# Reading a nanobody's interface with a carrier domain

The target is a carrier domain-containing protein from Pseudonocardiaceae, and the sequence used may be just one domain of it. The binding site spans helical surface and neighboring loops.

Target sequence: MPRTDEIKEWVVRNFAPDVTAAELPDDYDLLASGLITSLSLVRLVTGLAAEFDVDIDAADLRPDYFRSVSTIAEFLGATPQPQA

Starting nanobody: DVQLVESGGGLVHPGGSLRLSCAASGRTFSNHDMGWFRQAPGKDREFVAAIDWSGDETYYADSVQGRFTISRDNDKNSVYLQMNSLKPEDTAVYYCAAIDFYYYSGEEYFQIYWGRGTQVTVSS

Folding the sequences together gives this model.
């Protein structure tokens, strides 16, 4: 299953339950649209770490990493998984 | 740096109430959006509630909507979680969180601060 599709379905389920994954473009700006605010950014980051099994403590965090499903996919692919 | 200390946890019977507090120290508290998360044994940390820096906007997880209320008092550098109608599935360590945005070399970054956690146990 493409990872971008998994991320999109997760984002829609948790932050935009009134739309379908097909209605959300991969490059839709989640930050500028107001769908993800600073209030929900903590929830987004911690949820992504748990759902996709990545270690977010290993990187400096930039809002730009979470701007769209596409940039989230790039961030998750570039971030080490939590290993003992 | 921002330091967060949670308090108010304890043992309570189902249907009971608890009020959690989170006291912030360090940098100016009124600039930070705040939230509560929880983690039960063997589970991932999950979102509970959040409140913006001004106190005007609040958000809740579906599982706590209508039972929990988040609030803040910027004069006391504190955020609160009033938990009513508690259920055994609310049993967890509750963590306070704050988000801080900063700029470095013209780029925007953010950091998430976590408290040490306070245990809430709902048991008959």
């Amino acid at each position: 299953m493409p990872r971008t599709d998994e991320i999109k379905e997760w984002v829609v389920r948790n932050f935009a339950p009134d739309v379908t994954a097909a209605e959300l473009p991969d490059d839709y700006d989640l930050l500028a649209s107001g769908l993800i605010t600073s209030l929900s950014l903590v929830r987004l980051v911690t949820g992504l770490a748990a759902e996709f099994d990545v270690d977010i403590d290993a990187a400096d965090l930039r809002p730009d990493y979470f701007r769209s499903v596409s940039t989230i996919a790039e961030f998750l692919g570039a971030t080490p998984q939590p290993q003992a | 740096d921002v330091q967060l200390v949670e308090s108010g946890g304890g043992l309570v019977h189902p249907g009971g109430s608890l009020r959690l507090s989170c006291a912030a120290s360090g940098r100016t508290f009124s600039n930070h959006d705040m939230g509560w998360f929880r983690q039960a044994p063997g589970k991932d940390r999950e979102f509970v509630a959040a409140i913006d820096w001004s106190g005007d906007e609040t958000y809740y997880a579906d599982s706590v909507q209508g039972r929990f209320t988040i609030s803040r008092d910027n004069d006391k550098n504190s955020v609160y979680l009033q938990m009513n109608s508690l259920k055994p599935e609310d049993t967890a360590v509750y963590y306070c969180a704050a988000i801080d945005f900063y700029y470095y070399s013209g780029e925007e970054y953010f950091q998430i601060y976590w408290g040490r956690g306070t245990q809430v146990t709902v048991s008959s």

All structures and binding outcomes here come from computation, and none has been measured. Residues are numbered sequentially along each chain, without an antibody numbering scheme. Every change is made in the nanobody, and each design is built on and compared with the running best, initially the starting sequence.

## 1. Glu57Asp

The binder's Glu57, in CDR2, has no steady contact with the target. What does shortening it to aspartate do?

Predicted binding is essentially unchanged, so the change is not kept. Asp57 only grazes the target's Leu39, and is probably too peripheral to matter.

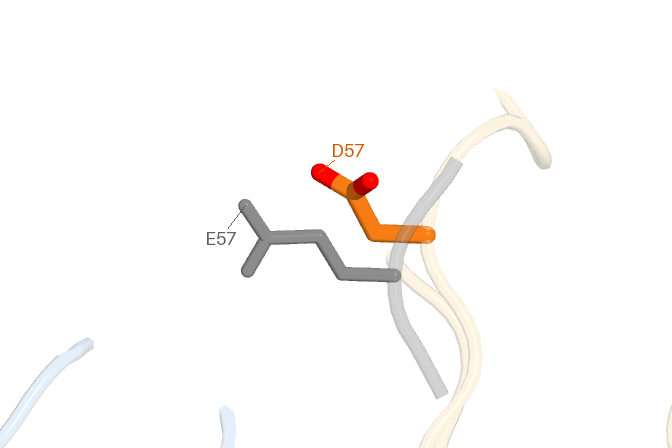
Glu57Asp has no target residue near enough to draw; close-ups show the old side chain in gray, the new in orange and target residues in blue. Each close-up shows one of several predicted models, with close polar atoms joined by dashes; some don't hold up in repeat predictions, and the text doesn't count them.

## 2. Tyr109Val

In CDR3, Tyr109 lies against the target's Asp60 and Arg62. How does valine fare there?

It is predicted to diminish binding sharply, and no reliable pose emerges. A short, branched side chain probably cannot cover this stretch of target surface.

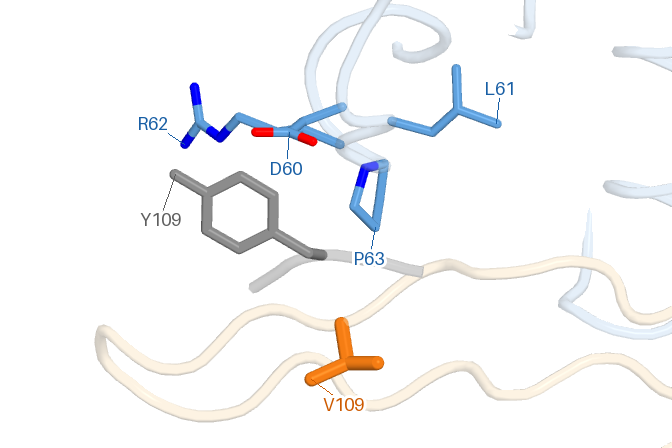
Tyr109Val is shown with target residues Asp60, Leu61, Arg62 and Pro63.

## 3. Tyr109Arg

What if the same tyrosine, resting on the target's Asp60 and Arg62, becomes arginine?

Predicted binding holds level, and the running best keeps tyrosine. Arg109 retains both contacts and forms a salt bridge with Asp60, but its positive charge also sits near Arg62. Attraction and repulsion may roughly cancel.

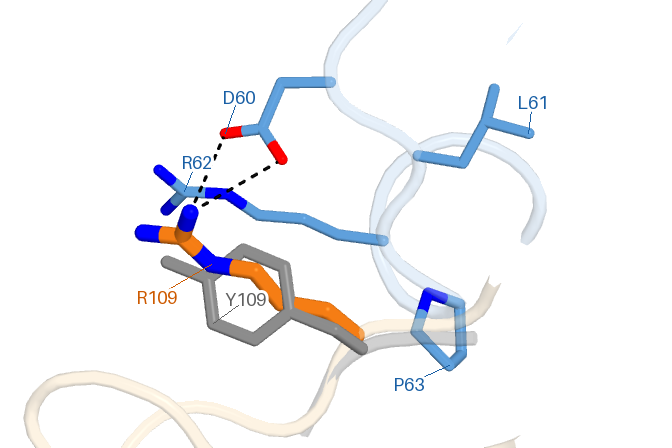
Tyr109Arg appears beside the target's Asp60, Arg62 and neighbors.

## 4. Tyr109Asn

How does polar asparagine compare with Tyr109 against the target's Asp60 and Arg62?

A large loss of binding is predicted, with no dependable pose. Since valine also fares poorly while arginine is tolerated, reach seems to matter more here than polarity.

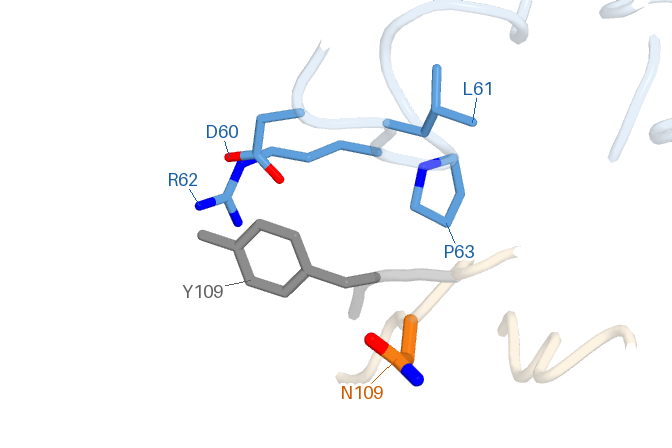
Tyr109Asn is drawn with target residues Asp60 through Pro63.

## 5. Phe110Glu

Phe110, in CDR3, nestles among the target's Leu41, Val45, Leu61, Arg62, Pro63 and Phe66, with a backbone-to-backbone hydrogen bond to Leu61. What happens with glutamate?

The change is predicted to diminish binding greatly, leaving the pose uncertain. This pocket is mostly nonpolar, and burying a charge in it is likely costly.

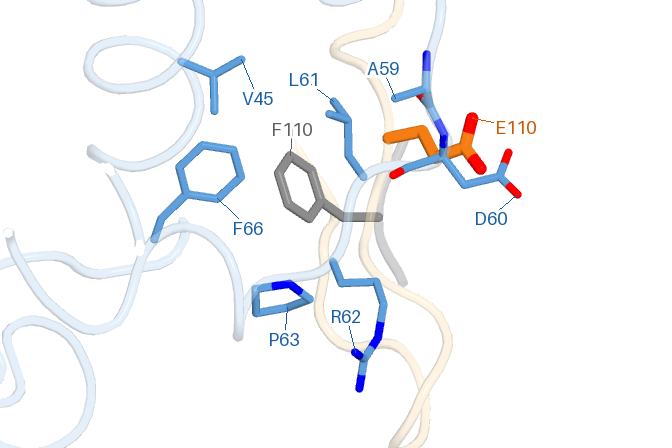
Phe110Glu is shown with the target's Val45, Leu61, Pro63, Phe66 and neighbors.

## 6. Ile51Tyr + Ile99Tyr + Glu107Gln + Phe110Ile

Ile51 in CDR2 grazes the target's Leu39. In CDR3, Ile99 contacts the target's Ser38, Leu41 and Val42, Glu107 forms a salt bridge with its Arg62, and Phe110 fills the pocket. What does changing all four do?

Predicted binding falls steeply, without a reliable pose. Crowding at 99, a neutralized charge at 107 or a poorer fit at 110 could each contribute.

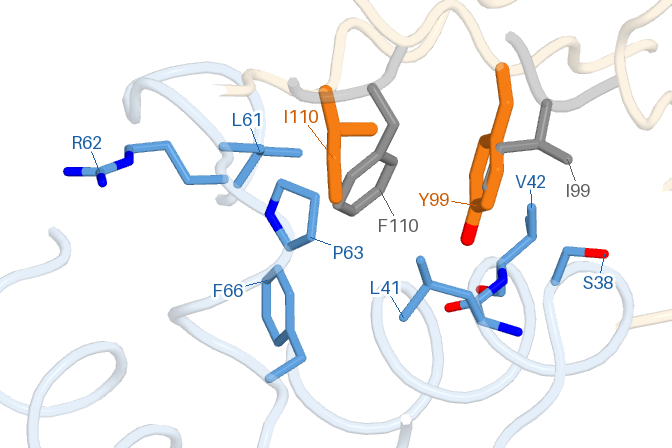
Phe110Ile and Ile99Tyr appear with target residues including Ser38, Leu41, Val42 and Phe66.

## 7. Ala50Leu + Phe101Tyr + Glu107Asp + Tyr109Phe

The binder's Ala50, in CDR2, touches the target's Leu39, and Phe101, in CDR3, meets its Ser38, Leu41 and Pro63. Glu107 and Tyr109 both engage the target's Arg62, with Tyr109 also reaching Asp60. How does this set fare?

It is predicted to diminish binding. Leu50 still meets Leu39 and Asp107 keeps the salt bridge, but Phe109 loses Asp60, and Tyr101 trades its packing for a hydrogen bond to the Ser38 backbone. The binder's Asp33 also loses its hydrogen bond to Ser38. Thinner packing may be responsible, though no change is isolated.

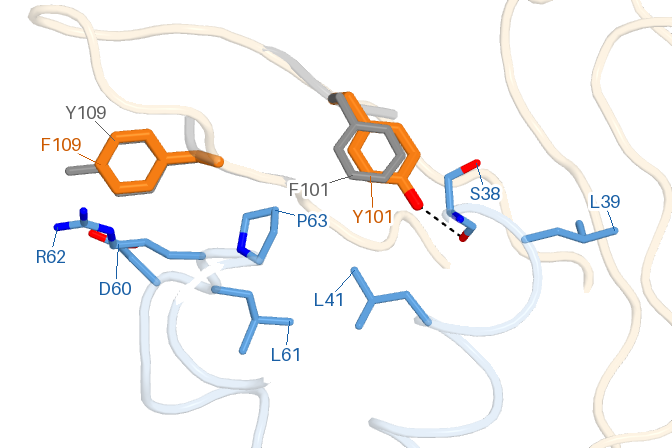
Tyr109Phe and Phe101Tyr are drawn with target residues including Ser38, Leu41, Asp60 and Arg62.

## 8. Ala50Gly + Ile99Leu + Tyr109Trp + Phe110His

These binder positions contact, respectively, the target's Leu39, the helix around Val42, the Asp60 and Arg62 pair, and the pocket. What follows from replacing them together?

The combination is predicted to diminish binding, and the pose shifts. Gly50 only skims Leu39, Leu99 loses Leu41, Trp109 moves to Pro63, and His110 has no steady contact. Losing the pocket anchor is one plausible cause among several.

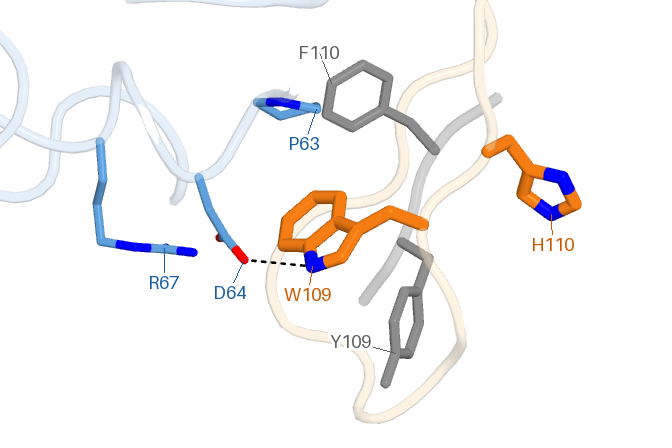
Phe110His and Tyr109Trp are shown with the target's Pro63, Asp64 and Arg67.

## 9. Asp33Glu + Ile99Tyr + Phe110Ile + Ile112Thr

Asp33, in CDR1, hydrogen-bonds to the target's Ser38 and touches its Leu39. In CDR3, Ile99 and Ile112 both contact the target's Val42, Ile112 also reaches Val45, and Phe110 occupies the pocket. What is the combined effect?

Binding is predicted to drop heavily, with no trustworthy pose. Design 6 shares Ile99Tyr + Phe110Ile, which casts suspicion on that pair without separating them.

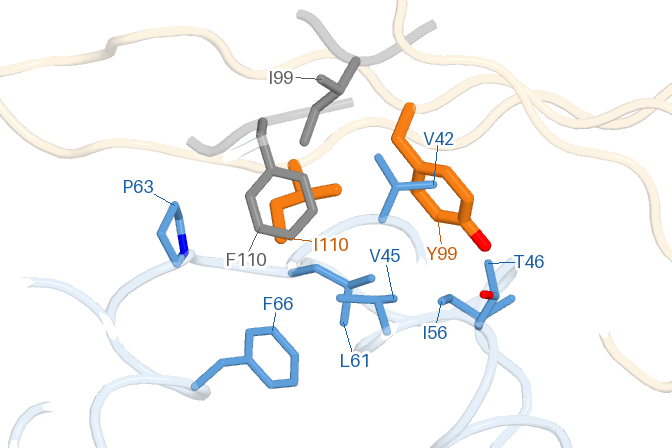
Phe110Ile and Ile99Tyr appear with the target's Val42, Val45, Leu61, Phe66 and neighbors.

## 10. Asp33Ile

Isoleucine cannot make the side-chain hydrogen bond that Asp33 forms with the target's Ser38, beside Leu39. How does the exchange turn out?

It is predicted to boost binding, and this design becomes the running best. Ile33 rests against both residues, while the binder's Tyr59 gains contact with the target's Ser40 and Arg43, hydrogen-bonding to the latter. A few contacts elsewhere loosen. A nonpolar side chain probably suits exposed Leu39 better than a charge does.

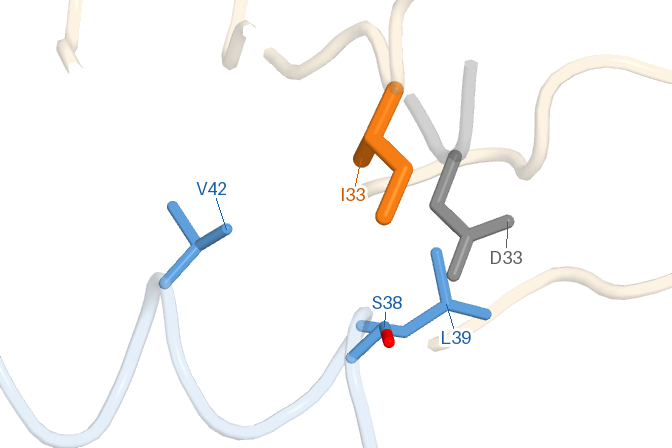
Asp33Ile is shown with the target's Ser38, Leu39 and Val42.

## 11. Phe110Tyr

Phe110 sits in the target's pocket, lined by Val45, Leu61 and Phe66 among others. What does adding a hydroxyl do?

This single change is predicted to diminish binding severely, and the pose becomes unreliable. The pocket may offer neither room nor a hydrogen-bond partner for the hydroxyl.

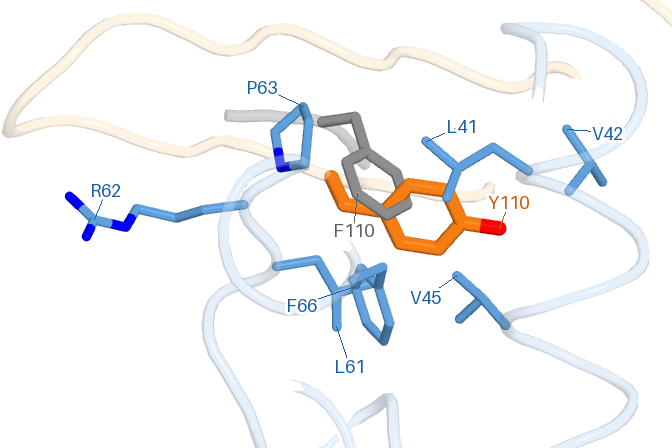
Phe110Tyr is drawn with target residues including Leu41, Val45, Leu61 and Phe66.

## 12. Ile33Leu + Asp52Gln + Tyr109Asn + Phe110Tyr

Ile33 contacts the target's Ser38 and Leu39, and Asp52 in CDR2 brushes that leucine. Tyr109 covers the target's Asp60 and Arg62, with Phe110 in the adjoining pocket. How does this group fare?

Predicted binding is far weaker, with no settled pose. Tyr109Asn and Phe110Tyr each do comparable harm alone, so little can be learned about the other two changes.

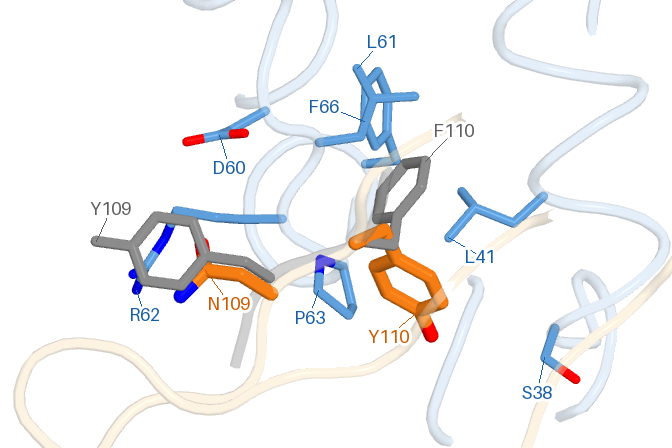
Phe110Tyr and Tyr109Asn appear with the target's Leu41, Asp60, Arg62, Phe66 and neighbors.

## 13. Glu107Ile + Ile112Phe

Glu107 forms a salt bridge with the target's Arg62 but lies near its like-charged Asp64. In the running best, Ile112 only skims the target's Thr46, Ile56 and Leu61. What do these two changes do?

Together they are predicted to boost binding, and both carry forward. Ile107 leans on Arg62, while Phe112 spreads across the target's Val42, Val45, Thr46 and Ile56. The framework's Trp114 gains a hydrogen bond to the target's Asp57. Fuller nonpolar coverage, relief of repulsion or both may explain the gain.

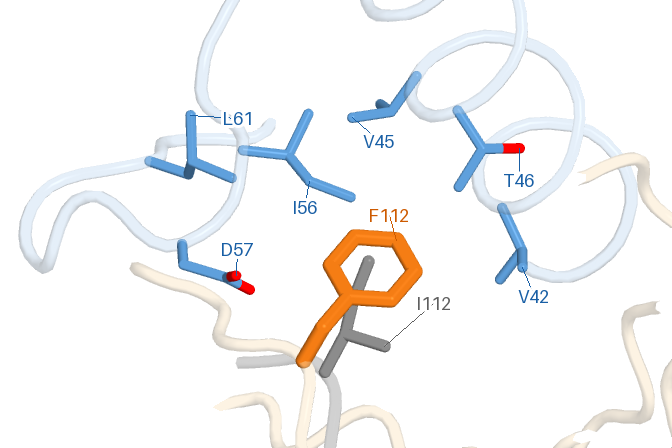
Ile112Phe is shown with target residues including Val42, Val45, Thr46 and Ile56.

## 14. Ile33Met + Ile51Leu + Tyr59Ile + Tyr102Val

Ile33 meets the target's Ser38 and Leu39, Ile51 grazes Leu39, and Tyr102 in CDR3 has no steady contact. Tyr59, in CDR2, spans the target's Leu39, Ser40 and Arg43, hydrogen-bonding to the arginine. What comes of changing these four?

The set is predicted to diminish binding. Met33, Leu51 and Val102 behave much like their predecessors, but Ile59 loses Ser40 and the hydrogen bond. That makes position 59 the leading suspect, though it is not tested alone.

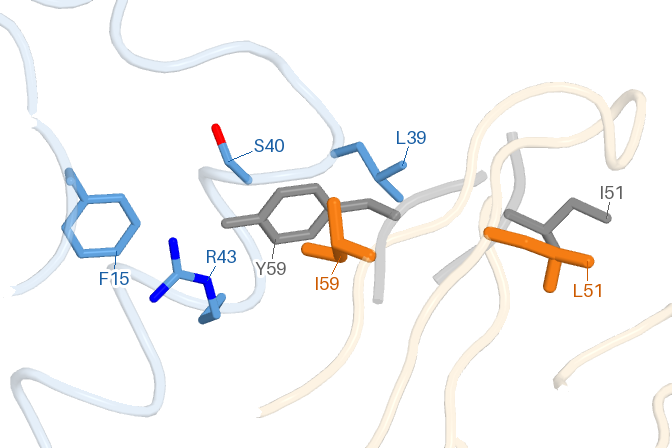
Tyr59Ile and Ile51Leu are drawn with the target's Phe15, Leu39, Ser40 and Arg43.

## 15. Tyr59Asn + Glu108Ser + Tyr109Trp + Phe112Asn

Tyr59 hydrogen-bonds to the target's Arg43. In CDR3, Glu108 touches the target's Pro63, Tyr109 its Asp60 and Arg62, and Phe112 the patch around its Val45. What is expected of this combination?

It is predicted to diminish binding greatly, and no dependable pose results. Swapping two aromatic rings for small polar groups likely strips away packing, but the blame cannot be apportioned.

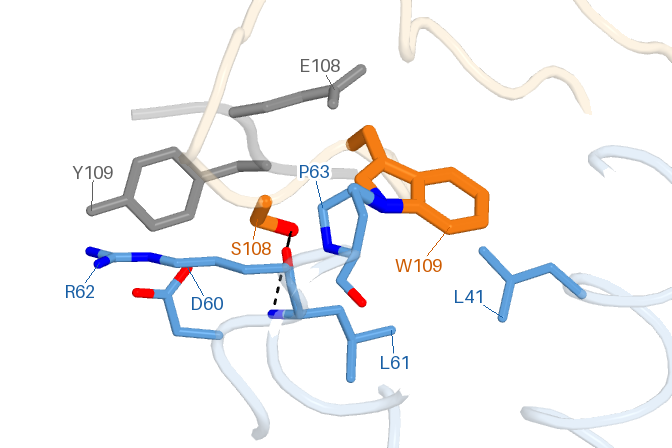
Tyr109Trp and Glu108Ser appear with the target's Leu41 and Asp60 through Pro63.

## 16. His32Tyr + Trp53Pro + Tyr109Lys + Phe110Met

His32 in CDR1 and Trp53 in CDR2 make no steady target contact. Tyr109 lies on the target's Asp60 and Arg62, and Phe110 fills the pocket. How do these replacements fare?

The design is predicted to boost binding and becomes the running best, with all four changes kept. Lys109 forms a salt bridge with Asp60, though near the like-charged Arg62. Met110 contacts the target's Leu41, Val45, Leu61 and Pro63 and preserves the backbone hydrogen bond, perhaps because its flexible, nonpolar chain adapts to the pocket. Tyr32 and Pro53 still lack steady contacts, so any role they play is unexplained, and no single change earns the credit.

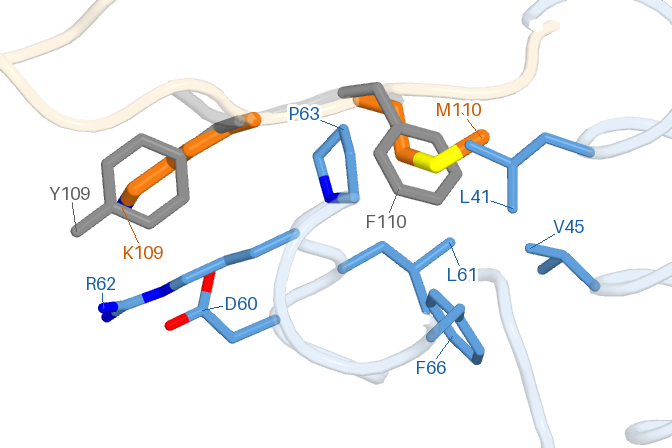
Phe110Met and Tyr109Lys are shown with target residues including Leu41, Val45, Asp60 and Leu61.

## 17. Ala50Leu + Asp52Tyr + Tyr59Asn + Phe112Ile

The binder's Ala50 and Asp52 only brush the target's Leu39, while Tyr59 spans its Leu39, Ser40 and Arg43. Phe112 covers the target's Val42, Val45, Thr46, Ile56 and Leu61. What does redistributing this bulk do?

It is predicted to diminish binding. Leu50 and Tyr52 add contacts around Leu39, but Asn59 keeps only the hydrogen bond to Arg43, and Ile112 only Leu61. The new packing apparently does not repay what the two rings provided.

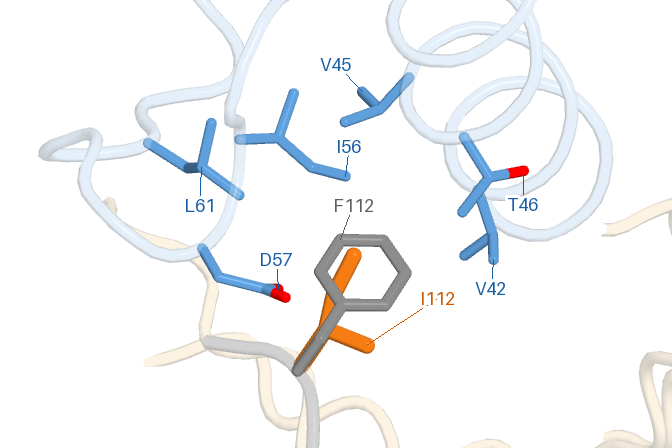
Phe112Ile is drawn with the target's Val42, Val45, Thr46, Ile56, Asp57 and Leu61.

## 18. Glu108Leu

Glu108 rests against the target's Pro63. What difference does leucine make?

Predicted binding stays about the same, and glutamate is retained. Leu108 makes the same contact, suggesting that charge matters little here.

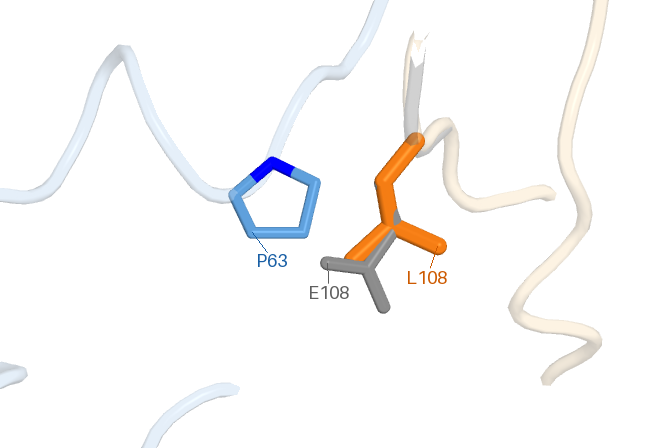
Glu108Leu is shown with the target's Pro63.

## What the target wants from a binder

The best design overall is design 16, carrying His32Tyr + Asp33Ile + Trp53Pro + Glu107Ile + Tyr109Lys + Phe110Met + Ile112Phe. Its modelled interface is confident, and it is predicted to bind far better than the start.

Final nanobody: DVQLVESGGGLVHPGGSLRLSCAASGRTFSNYIMGWFRQAPGKDREFVAAIDPSGDETYYADSVQGRFTISRDNDKNSVYLQMNSLKPEDTAVYYCAAIDFYYYSGIEKMQFYWGRGTQVTVSS

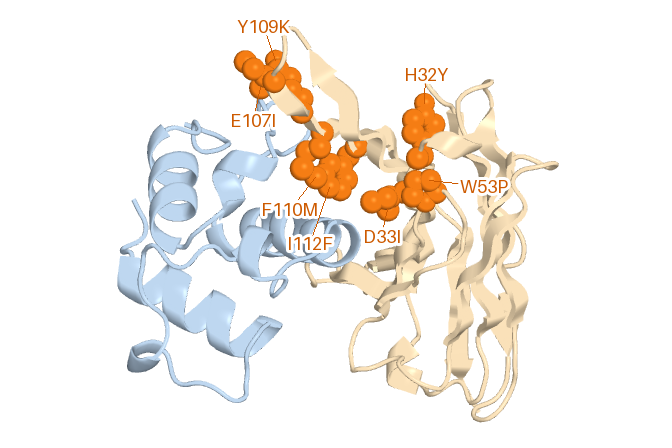
The final complex shows the target in pale blue, the binder in pale orange and the side chains that differ from the start as orange spheres.

The predictions favor a largely nonpolar interface led by CDR3. Binder position 110 needs phenylalanine or methionine in the pocket by the target's Leu41, Val45 and Leu61, with its backbone bonded to Leu61. Phenylalanine at 112 covers the adjoining patch, and isoleucine at 107 can replace the salt bridge to the target's Arg62, at least in that pairing. Position 109 favors a long side chain that reaches the target's Asp60, such as tyrosine, arginine or lysine.

Around the target's Leu39, the predictions favor isoleucine at 33 and tyrosine at 59, which combines packing with a hydrogen bond to the target's Arg43. The binder's Ile99 and Phe101, with framework residues Phe37, Phe47 and Trp114, supply further packing, while positions 57 and 108 tolerate the changes tried.

The predictions argue most clearly against a charge or hydroxyl at 110 and short side chains at 109. Shrinking the rings at 59 and 112 also looks unfavorable, though that evidence comes only from combined changes.